# Reading a minibinder's interface with Taylorella cytochrome c

The starting design is a helical minibinder of 88 residues that lies across the helices of its target, cytochrome c from Taylorella. Every structure and binding outcome here is a computed prediction, not an assay result.

Target sequence: MKLLKTIFVATCMISAVAVQAHDKAEPTPAEKAVKYRQSAKTVMATHFGILGGLLKAEKFDEEATEKQAEIIAVVARLPWSHFGPGTEGGNAKPEVWTNVAKFEENRDLLLKSVDDLEDAEELEEFKKAFAGMGDACKKCHTEFRVKK

Starting design: NREERRREAARRRQGMSPEEQFEDFLEEAEEEIEEEGIDLMDFYREQAEFMMELYDEPDPEAEARLAAATTEEEARAAFIDFQTSMSL

Modelled complex:
Amino acid sequence: MKLLKTIFVATCMISAVAVQAHDKAEPTPAEKAVKYRQSAKTVMATHFGILGGLLKAEKFDEEATEKQAEIIAVVARLPWSHFGPGTEGGNAKPEVWTNVAKFEENRDLLLKSVDDLEDAEELEEFKKAFAGMGDACKKCHTEFRVKK
Amino acid sequence: NREERRREAARRRQGMSPEEQFEDFLEEAEEEIEEEGIDLMDFYREQAEFMMELYDEPDPEAEARLAAATTEEEARAAFIDFQTSMSL
């Protein structure tokens, strides 16, 4: 009498399990850099708006104004290291990477306005620094942001 | 007292991811607004208008979204999306 030979096989289910394991990729270094610099700029713009309101108020609140200046000084310095080679994307024009000298000129204009804001001690100095920072934001935005 | 504010901020943000640090900065802004007695919904709408004027760039879609918002959460989301769109 012959014994029935039964080989029970590991099924091809390994392929289905492998496909099921991971649908989502980690963000690329470029995507991380875009997210970082856009988040930093969003925070900076929000605090810049608060500062604008404080400077327009009927009474000068020096303590609140100095607090906003300190926060802006921290956050305004964060985005620039996230514009290096290989970080193309977001709403940035290609000229950020093909005309680096011009981009850095606009960065330095903003950073000077931040220095002026940190050094301000009186309402008129804060107003002057605020206006300079607004001009620097607008200039860079006009030259390097993709519209729409 | 600048030094005390700096130390408190550094302690609060120690160990946070970048995303958590940026959220902490936004929450600090919102606390300041509320301490001044300003309605956050009004702030988000007025601030968006200020930024559009600063950049000389109207955004009717963002205006409509902010106007349609009925909760602070909705207005905040519309505001953050608008500010992100204005960033590089």
């Amino acid at each position: 009498m012959k014994l029935l030979k039964t080989i029970f096989v590991a099924t091809c289910m390994i392929s289905a399990v492998a496909v099921q394991a991971h649908d989502k990729a980690e963000p690329t270094p470029a995507e991380k850099a875009v997210k970082y610099r856009q988040s930093a700029k969003t925070v900076m713009a929000t605090h810049f708006g608060i500062l604008g309101g404080l400077l327009k108020a009927e009474k000068f609140d020096e303590e609140a104004t100095e607090k906003q200046a300190e926060i802006i000084a921290v956050v305004a310095r964060l985005p620039w290291s996230h514009f290096g080679p290989g970080t193309e994307g977001g709403n940035a024009k290609p000229e950020v990477w093909t005309n680096v000298a011009k981009f850095e000129e606009n960065r330095d204009l903003l950073l000077k306005s931040v220095d002026d804001l940190e050094d301000a001690e009186e309402l008129e100095e804060f107003k002057k620094a605020f206006a300079g920072m607004g001009d620097a934001c607008k200039k860079c935005h006009t030259e390097f942001r993709v519209k729409k | 007292n600048r030094e005390e504010r700096r130390r408190e901020a550094a302690r609060r943000r120690q160990g946070m991811s970048p995303e958590e640090q940026f959220e902490d900065f936004l929450e600090e802004a919102e606390e300041e607004i509320e301490e001044e007695g300003i309605d956050l919904m009004d702030f988000y709408r007025e601030q968006a208008e200020f930024m559009m004027e600063l950049y000389d760039e109207p955004d009717p879609e963002a205006e409509a979204r902010l106007a349609a918002a009925t909760t602070e959460e909705e207005a905040r989301a519309a505001f953050i999306d608008f500010q992100t769109s204005m960033s590089l």

The binder's helix 2 rests Phe22, Phe25 and Leu26 around the target's Val43, while helix 1 offers arginines to the target's Glu70. Helix 3 runs from the target's Thr46 toward Cys137 and His141. Helix 5 and the tail reach the target's loop at Asn91 and Ala92.

## Helices 1, 2 and 5

What is your call on Glu19 to Asp together with Phe25 to Tyr: keep, cut, or indifferent? Keep; predicted binding improves, and this candidate becomes the running best. Both mutations lie in helix 2. Glu19 has no steady partner, whereas the shorter Asp19 forms a salt bridge with the target's Lys35. Tyr25 adds a hydroxyl but preserves the ring's contacts with the target's Val43, Ile71 and Val75, and the backbone hydrogen bond to His47. Since they arrive together, neither mutation can take the credit.

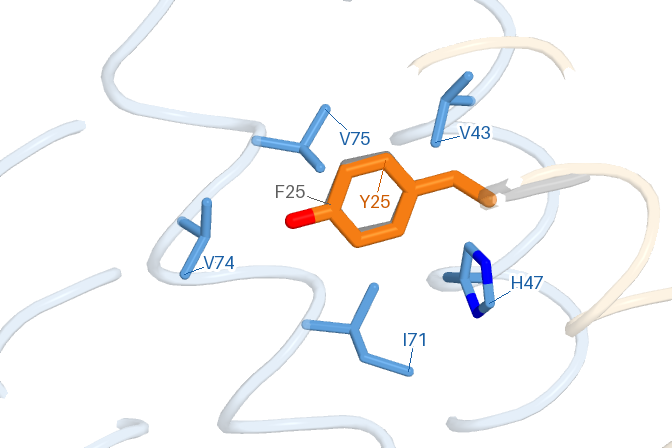
Phe25 to Tyr near the target's Val43, His47, Ile71, Val74 and Val75, with the old side chain gray, the new one orange and target residues blue. Throughout, dashed lines are the polar contacts of just the one model drawn; the text counts only contacts that most of the models share.

Does Asn1 to Gln push the binder's affinity up or down? Neither direction, the prediction suggests, so Asn1 stays. At the binder's very tip, asparagine has no stable contact and the longer glutamine only grazes the target's Glu63. Elsewhere, the binder's Gln83 meets the target's Ala45, to no evident benefit.

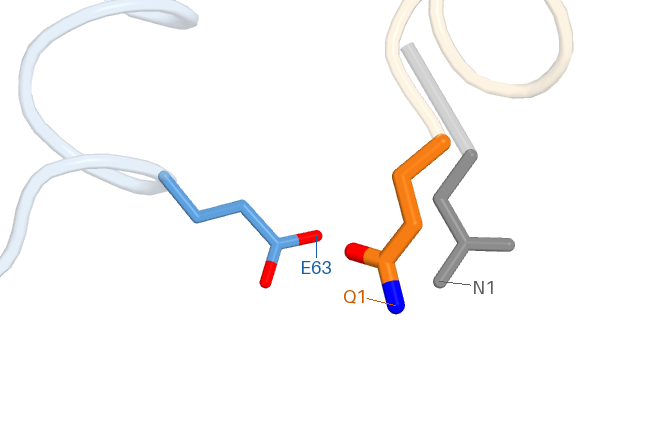
Asn1 to Gln beside the target's Glu63.

Does Phe79 to Tyr leave binding unchanged? No, predicted binding goes up, and Tyr79 joins the running best. From helix 5, phenylalanine only brushes the target's Thr46, while tyrosine hydrogen-bonds to it. The binder's Met51 also settles against the target's Ala45. A hydroxyl is a natural partner for threonine, though these contacts do not establish that the new bond causes the gain.

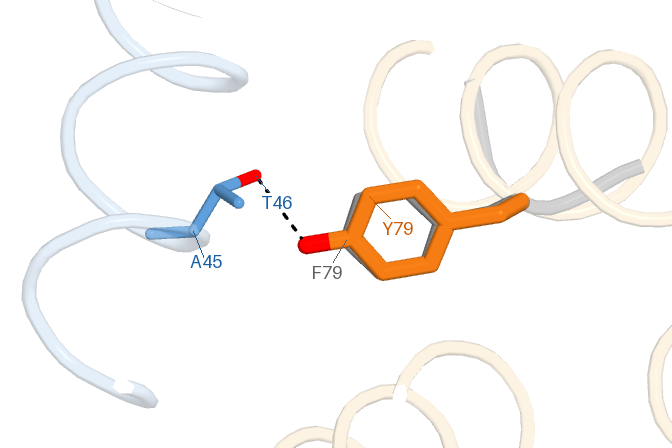
Phe79 to Tyr beside the target's Ala45 and Thr46.

Does a candidate with Glu32 to Ser and Gln83 to Ile bind more tightly than the running best? No, modelled binding is essentially unchanged, and neither is kept. In helix 2, Glu32 lies against the target's Lys67, forms a salt bridge with it and hydrogen-bonds to Gln68. Serine retains only the hydrogen bond. In helix 5, isoleucine leans on the target's Thr42 just as glutamine does. The lost bridge may be dispensable, or offset as the binder's Glu28 draws closer to the target's Lys67 and Ile71.

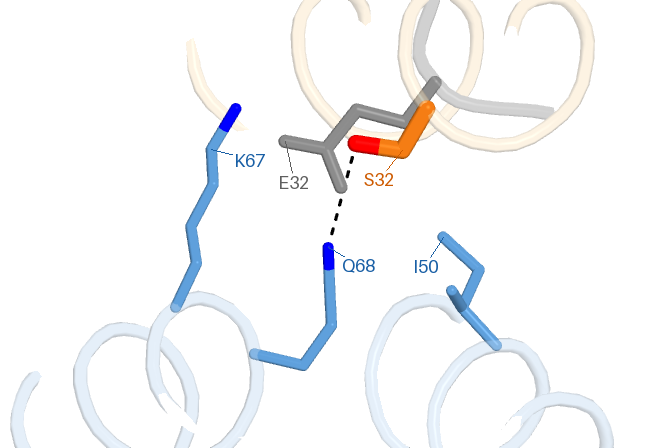
Glu32 to Ser among the target's Ile50, Lys67 and Gln68.

Can you say whether Phe22 to Ile raises binding? It does in the prediction, and Ile22 is carried forward. This helix 2 side chain still touches the target's Tyr36, Ser39 and Ala40, but no longer reaches Val43 or Leu78. The binder's Pro18 loses its contact and Asp19 its salt bridge, while Arg5 gains bridges to the target's Glu63 and Glu66. A smaller hydrophobic group may let the helices seat differently, but the local contacts alone do not explain the improvement.

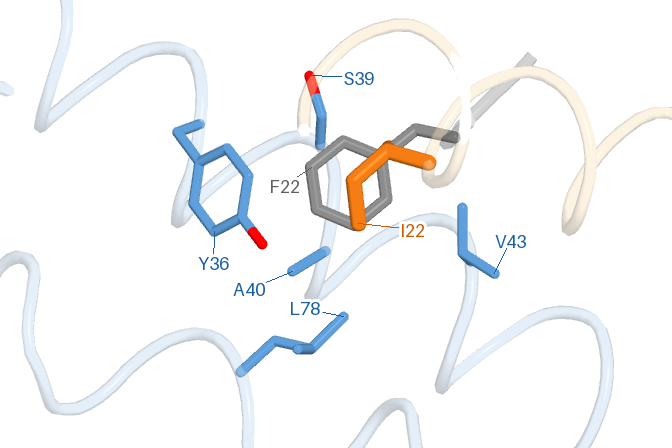
Phe22 to Ile with the target's Tyr36, Ser39, Ala40, Val43 and Leu78.

## The polar rim

Would Glu57 to Gln make the binder hold the target less well than the running best? No, it is expected to bind about as well, and Glu57 remains. In the loop after helix 3, a salt bridge to the target's Arg145 becomes a hydrogen bond. A neutral polar partner apparently serves this arginine adequately.

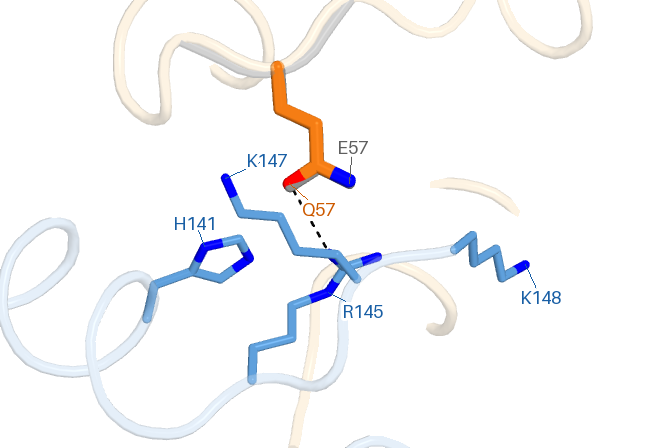
Glu57 to Gln near the target's His141, Arg145, Lys147 and Lys148.

How would you call Asn1 to Arg: keep, cut, or indifferent? Indifferent; predicted binding is flat, so the running best stands. Asparagine now skims the target's Glu63, and arginine forms a salt bridge with it. However, the binder's Arg5 loses its own bridge to that glutamate, so one arginine seems merely to replace another.

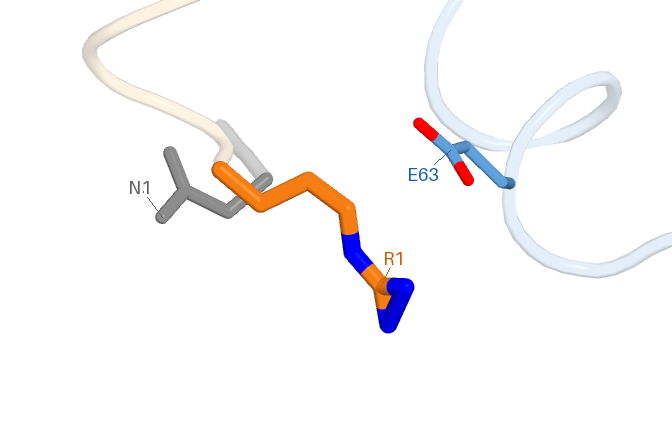
Asn1 to Arg beside the target's Glu63.

Which way does Asp19 to Glu move affinity? Neither way, by the computation, and Asp19 stays. Both acids make only glancing contact with the target's Tyr36. With the bridge to the target's Lys35 already gone, side-chain length seems to matter little here.

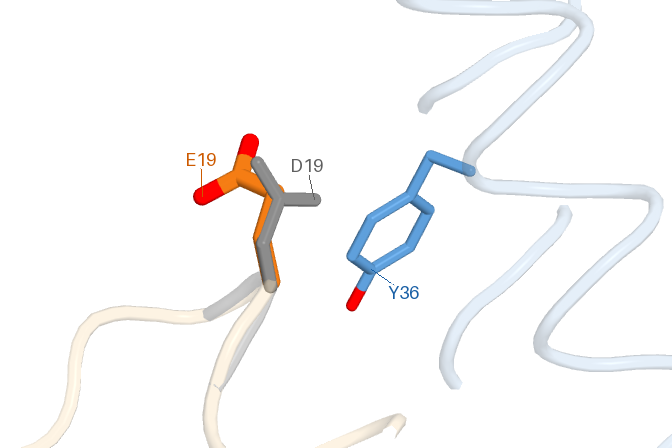
Asp19 to Glu beside the target's Tyr36.

## Around the target's Ala45

Is binding unchanged by Gln47 to Tyr with Tyr79 to Gln? No, predicted binding falls sharply, and both are discarded. In helix 3, Tyr47 retains glutamine's hydrogen bond to the backbone of the target's Ala45 and presses its ring against Ala45 and Gly49. Gln79 still bonds to the target's Thr46. Yet the binder's Phe43, Met51 and Tyr55 lose their respective contacts with the target's Thr46, Ala45 and Lys41. A bulky ring may be displacing helix 3, although the two mutations cannot be separated.

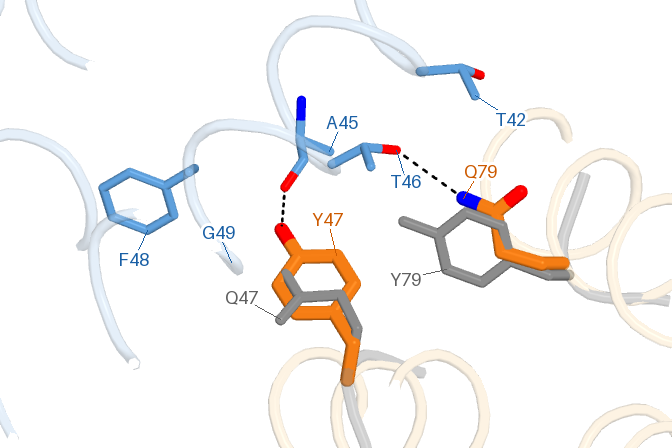
Gln47 to Tyr and Tyr79 to Gln around the target's Thr42, Ala45, Thr46, Phe48 and Gly49.

Does the Gln47 to Pro candidate bind more tightly than the running best? No; modelled binding is weaker, so Gln47 stays. Proline cannot donate the hydrogen bond to the target's Ala45, and it tends to distort helices. The binder's Phe43 leaves the target's Gly49 and Ile50, and its Phe50 slides from Phe48 toward Gly52 and Lys56. Again, disturbed seating of helix 3 is a plausible cause.

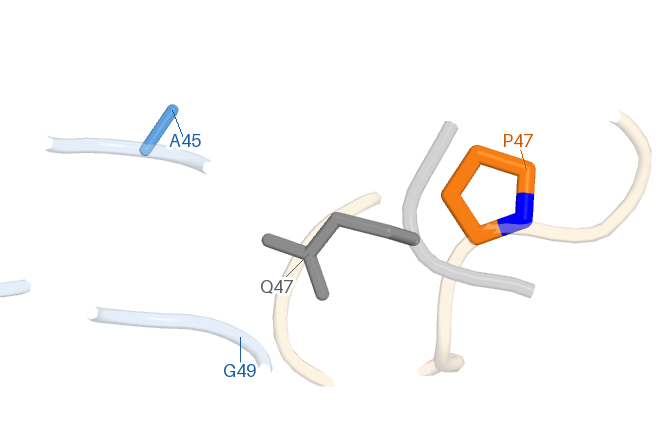
Gln47 to Pro near the target's Ala45 and Gly49.

## Along helices 2 and 3

Do Glu32 to Lys and Tyr55 to His together raise binding? They don't; predicted binding is flat, and neither is adopted. Lys32 abandons the target's Lys67 and Gln68, as a reversed charge might, and rests on Ile50. At the end of helix 3, His55 preserves tyrosine's contacts with the target's Cys137, Lys138 and His141, while its hydrogen bond moves from Lys41 to His141.

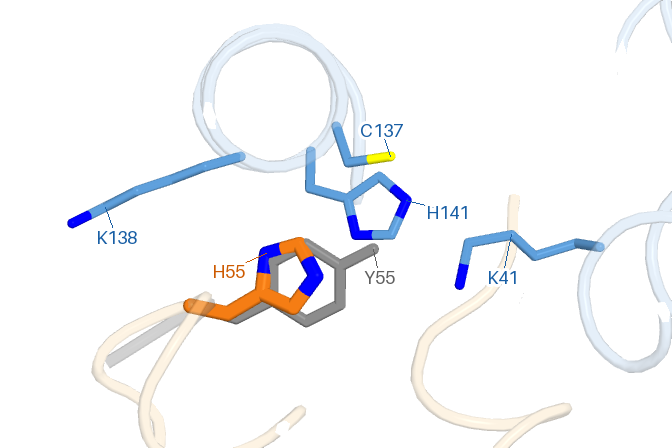
Tyr55 to His among the target's Lys41, Cys137, Lys138 and His141.

Would Glu32 to Gln with Glu36 to Lys bind less well than the running best? No, about as well in the model, and both glutamates remain. Gln32 holds the target's Gln68 but releases Lys67. A turn farther along helix 2, Lys36 forms a salt bridge with the target's Asp61, where glutamate has no steady partner. Trading one bridge for another seems to bring no net advantage.

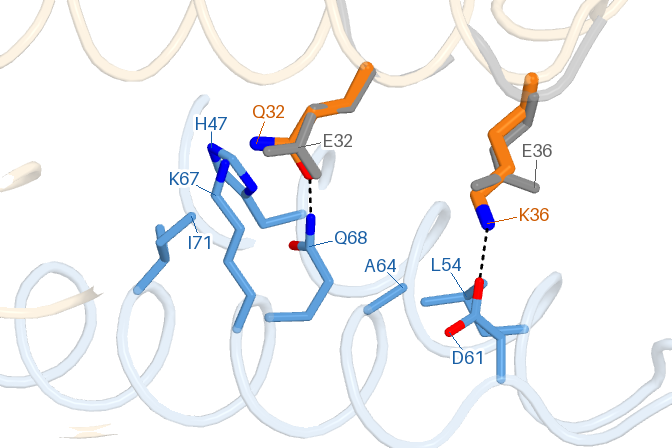
Glu32 to Gln and Glu36 to Lys near the target's Asp61, Lys67 and Gln68.

For Ala29 to Glu, is it keep, cut, or indifferent? Cut; predicted binding worsens. Alanine sits against the target's His47 in the middle of helix 2. Glutamate retains that contact and adds Ile50, a salt bridge to Lys67 and a hydrogen bond to Gln68. Meanwhile, the binder's Arg5 loses the target's Glu63 and Glu66. Fitting a long, charged group into an alanine's space may cost more than its new bonds repay.

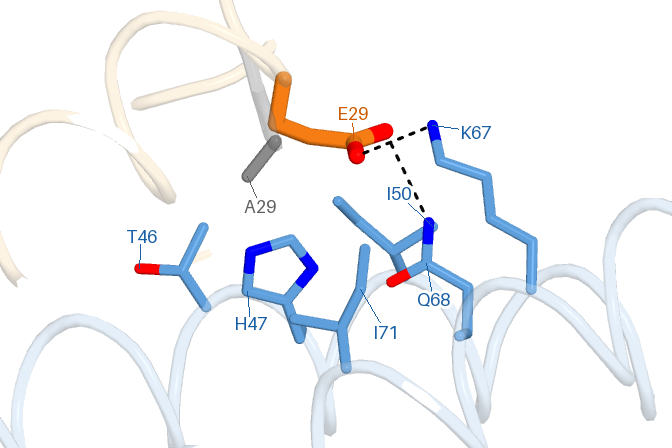
Ala29 to Glu among the target's His47, Ile50, Lys67 and Gln68.

Do Leu26 to Ile and Glu32 to Ala push affinity up or down? Down, and the predicted drop is large, so both are rejected. Isoleucine, branched close to the backbone, touches the target's Val43 in place of leucine's Thr46. Ala32 gives up the target's Lys67 and Gln68 for Ile50. Earlier candidates tolerate losing Glu32, which casts suspicion on Ile26, but neither mutation is tested alone.

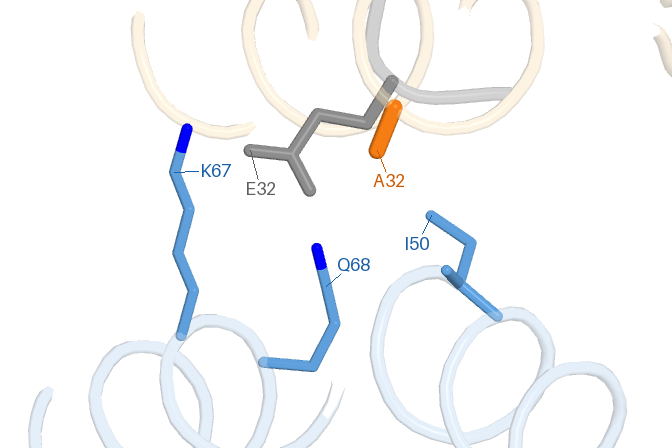
Glu32 to Ala near the target's Ile50, Lys67 and Gln68.

## The tail and the helical face

Does Leu88 to Ala leave binding unchanged? Yes, essentially unchanged in the prediction, and Leu88 is retained. Shortening the binder's last residue loses the target's Phe103 and Arg145 but preserves contact with Phe83 and Ala92. The backbone hydrogen bonds involving the target's Arg37, Asn91 and Ala92 all survive, suggesting that the tail relies more on its main chain than on leucine's bulk.

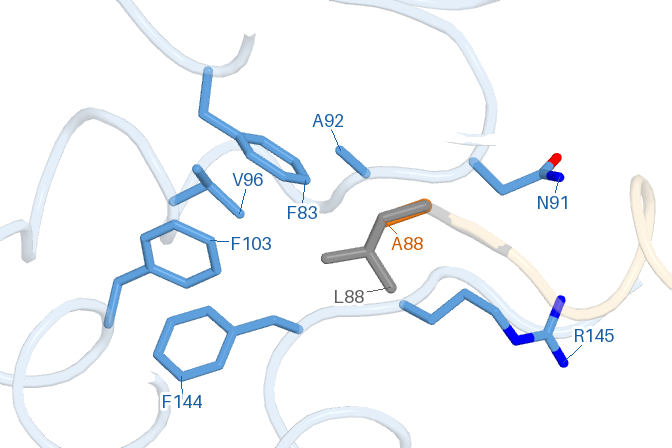
Leu88 to Ala near the target's Phe83, Asn91, Ala92, Phe103 and Arg145.

With Glu32 to Tyr and Tyr55 to Leu, does the binder hold on more tightly than the running best? No, computed binding hardly moves, and neither is kept. Tyr32 swaps the target's Lys67 and Gln68 for Ile50. Leu55 cannot hydrogen-bond to the target's Lys41, but still covers Cys137, Lys138 and His141. That patch appears to accept a nonaromatic side chain.

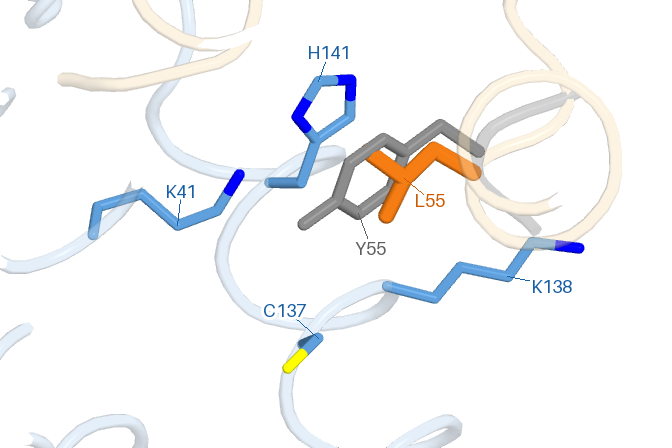
Tyr55 to Leu among the target's Lys41, Cys137, Lys138 and His141.

Would you say Tyr25 to Thr raises binding? It doesn't; it greatly lowers predicted binding, so Tyr25 stays. The ring spans the target's Val43, Ile71, Val74 and Val75. Threonine reaches only Val43, though the backbone bond to His47 persists. The binder's Arg5 also loses the target's Glu63 and Glu66. Leaving this hydrophobic patch largely uncovered is the likely penalty.

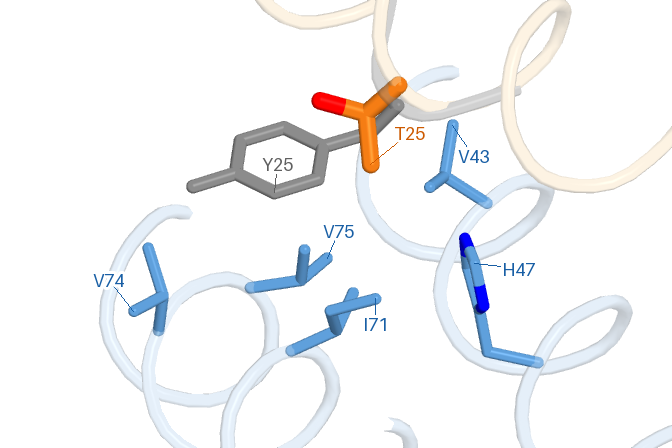
Tyr25 to Thr with the target's Val43, His47, Ile71, Val74 and Val75.

Would a candidate with Glu36 to Arg and Tyr79 to Ser bind less well than the running best? No, it is predicted to do about as well, and is set aside. Arg36 lies against the target's Leu54, which glutamate does not engage, while the short Ser79 loses the bond to the target's Thr46. Either arginine compensates, or that bond matters less than the earlier gain from Tyr79 suggests.

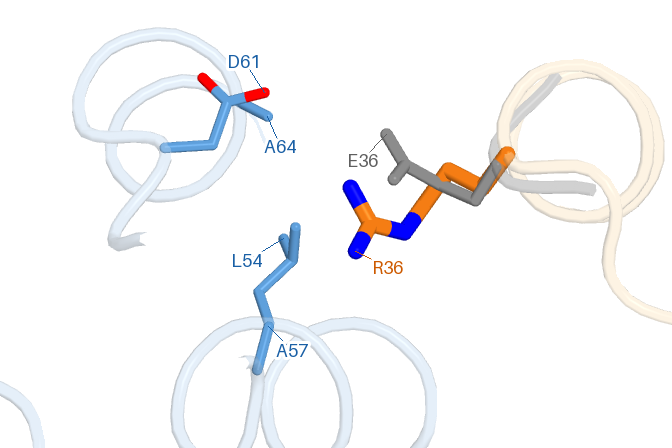
Glu36 to Arg near the target's Leu54, Ala57, Asp61 and Ala64.

What about Tyr55 to His alone: keep, cut, or indifferent? Indifferent; modelled binding is flat, and Tyr55 remains. Histidine again covers the target's Cys137, Lys138 and His141, bonding to His141 in place of Lys41. This suggests that its earlier partner, Glu32 to Lys, is also close to neutral.

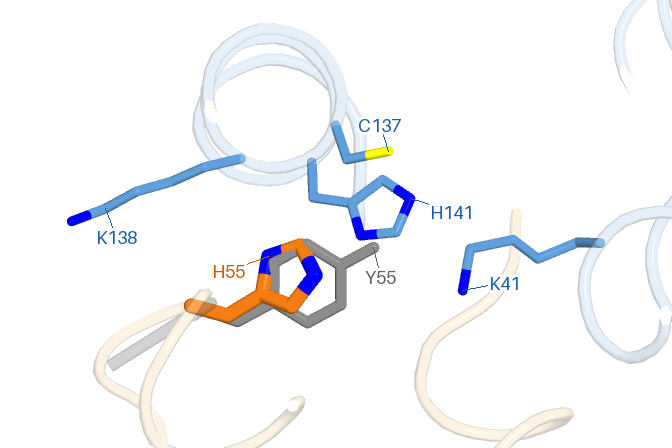
Tyr55 to His on its own, with the target's Lys41, Cys137, Lys138 and His141.

## The whole interface

The overall best carries Glu19 to Asp, Phe22 to Ile, Phe25 to Tyr and Phe79 to Tyr. It is predicted to bind far better than the starting design, and its interface is modelled with confidence.

Final design: NREERRREAARRRQGMSPDEQIEDYLEEAEEEIEEEGIDLMDFYREQAEFMMELYDEPDPEAEARLAAATTEEEARAAYIDFQTSMSL

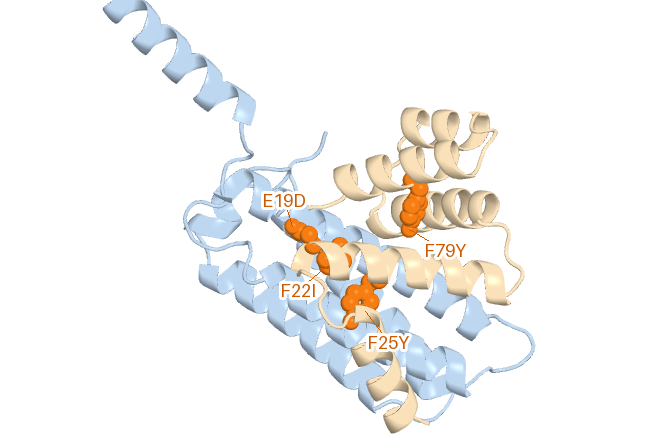
The final complex, with the target pale blue, the binder pale orange and side chains that differ from the start as orange spheres.

The predictions favor a binder whose helix 2 fits the target's hydrophobic face closely. That means an aromatic ring at binder position 25 over the target's Val43, Ile71, Val74 and Val75, isoleucine over phenylalanine at 22, a small alanine at 29, and probably leucine at 26. Binder Gln47 suits the backbone of the target's Ala45, and tyrosine is preferred to phenylalanine at 79, beside the target's Thr46. The binder's Phe43, Phe50 and tail backbone also make contacts in the best design, though their importance is not tested directly.

Binder positions 1, 19, 32, 36, 55, 57, 83 and 88 appear to tolerate the alternatives tried, and adding a salt bridge at the rim is no guarantee of a predicted gain. The changes to avoid are shrinking the ring at 25, putting glutamate at 29 or proline at 47, and pairing Tyr47 with Gln79 or Ile26 with Ala32.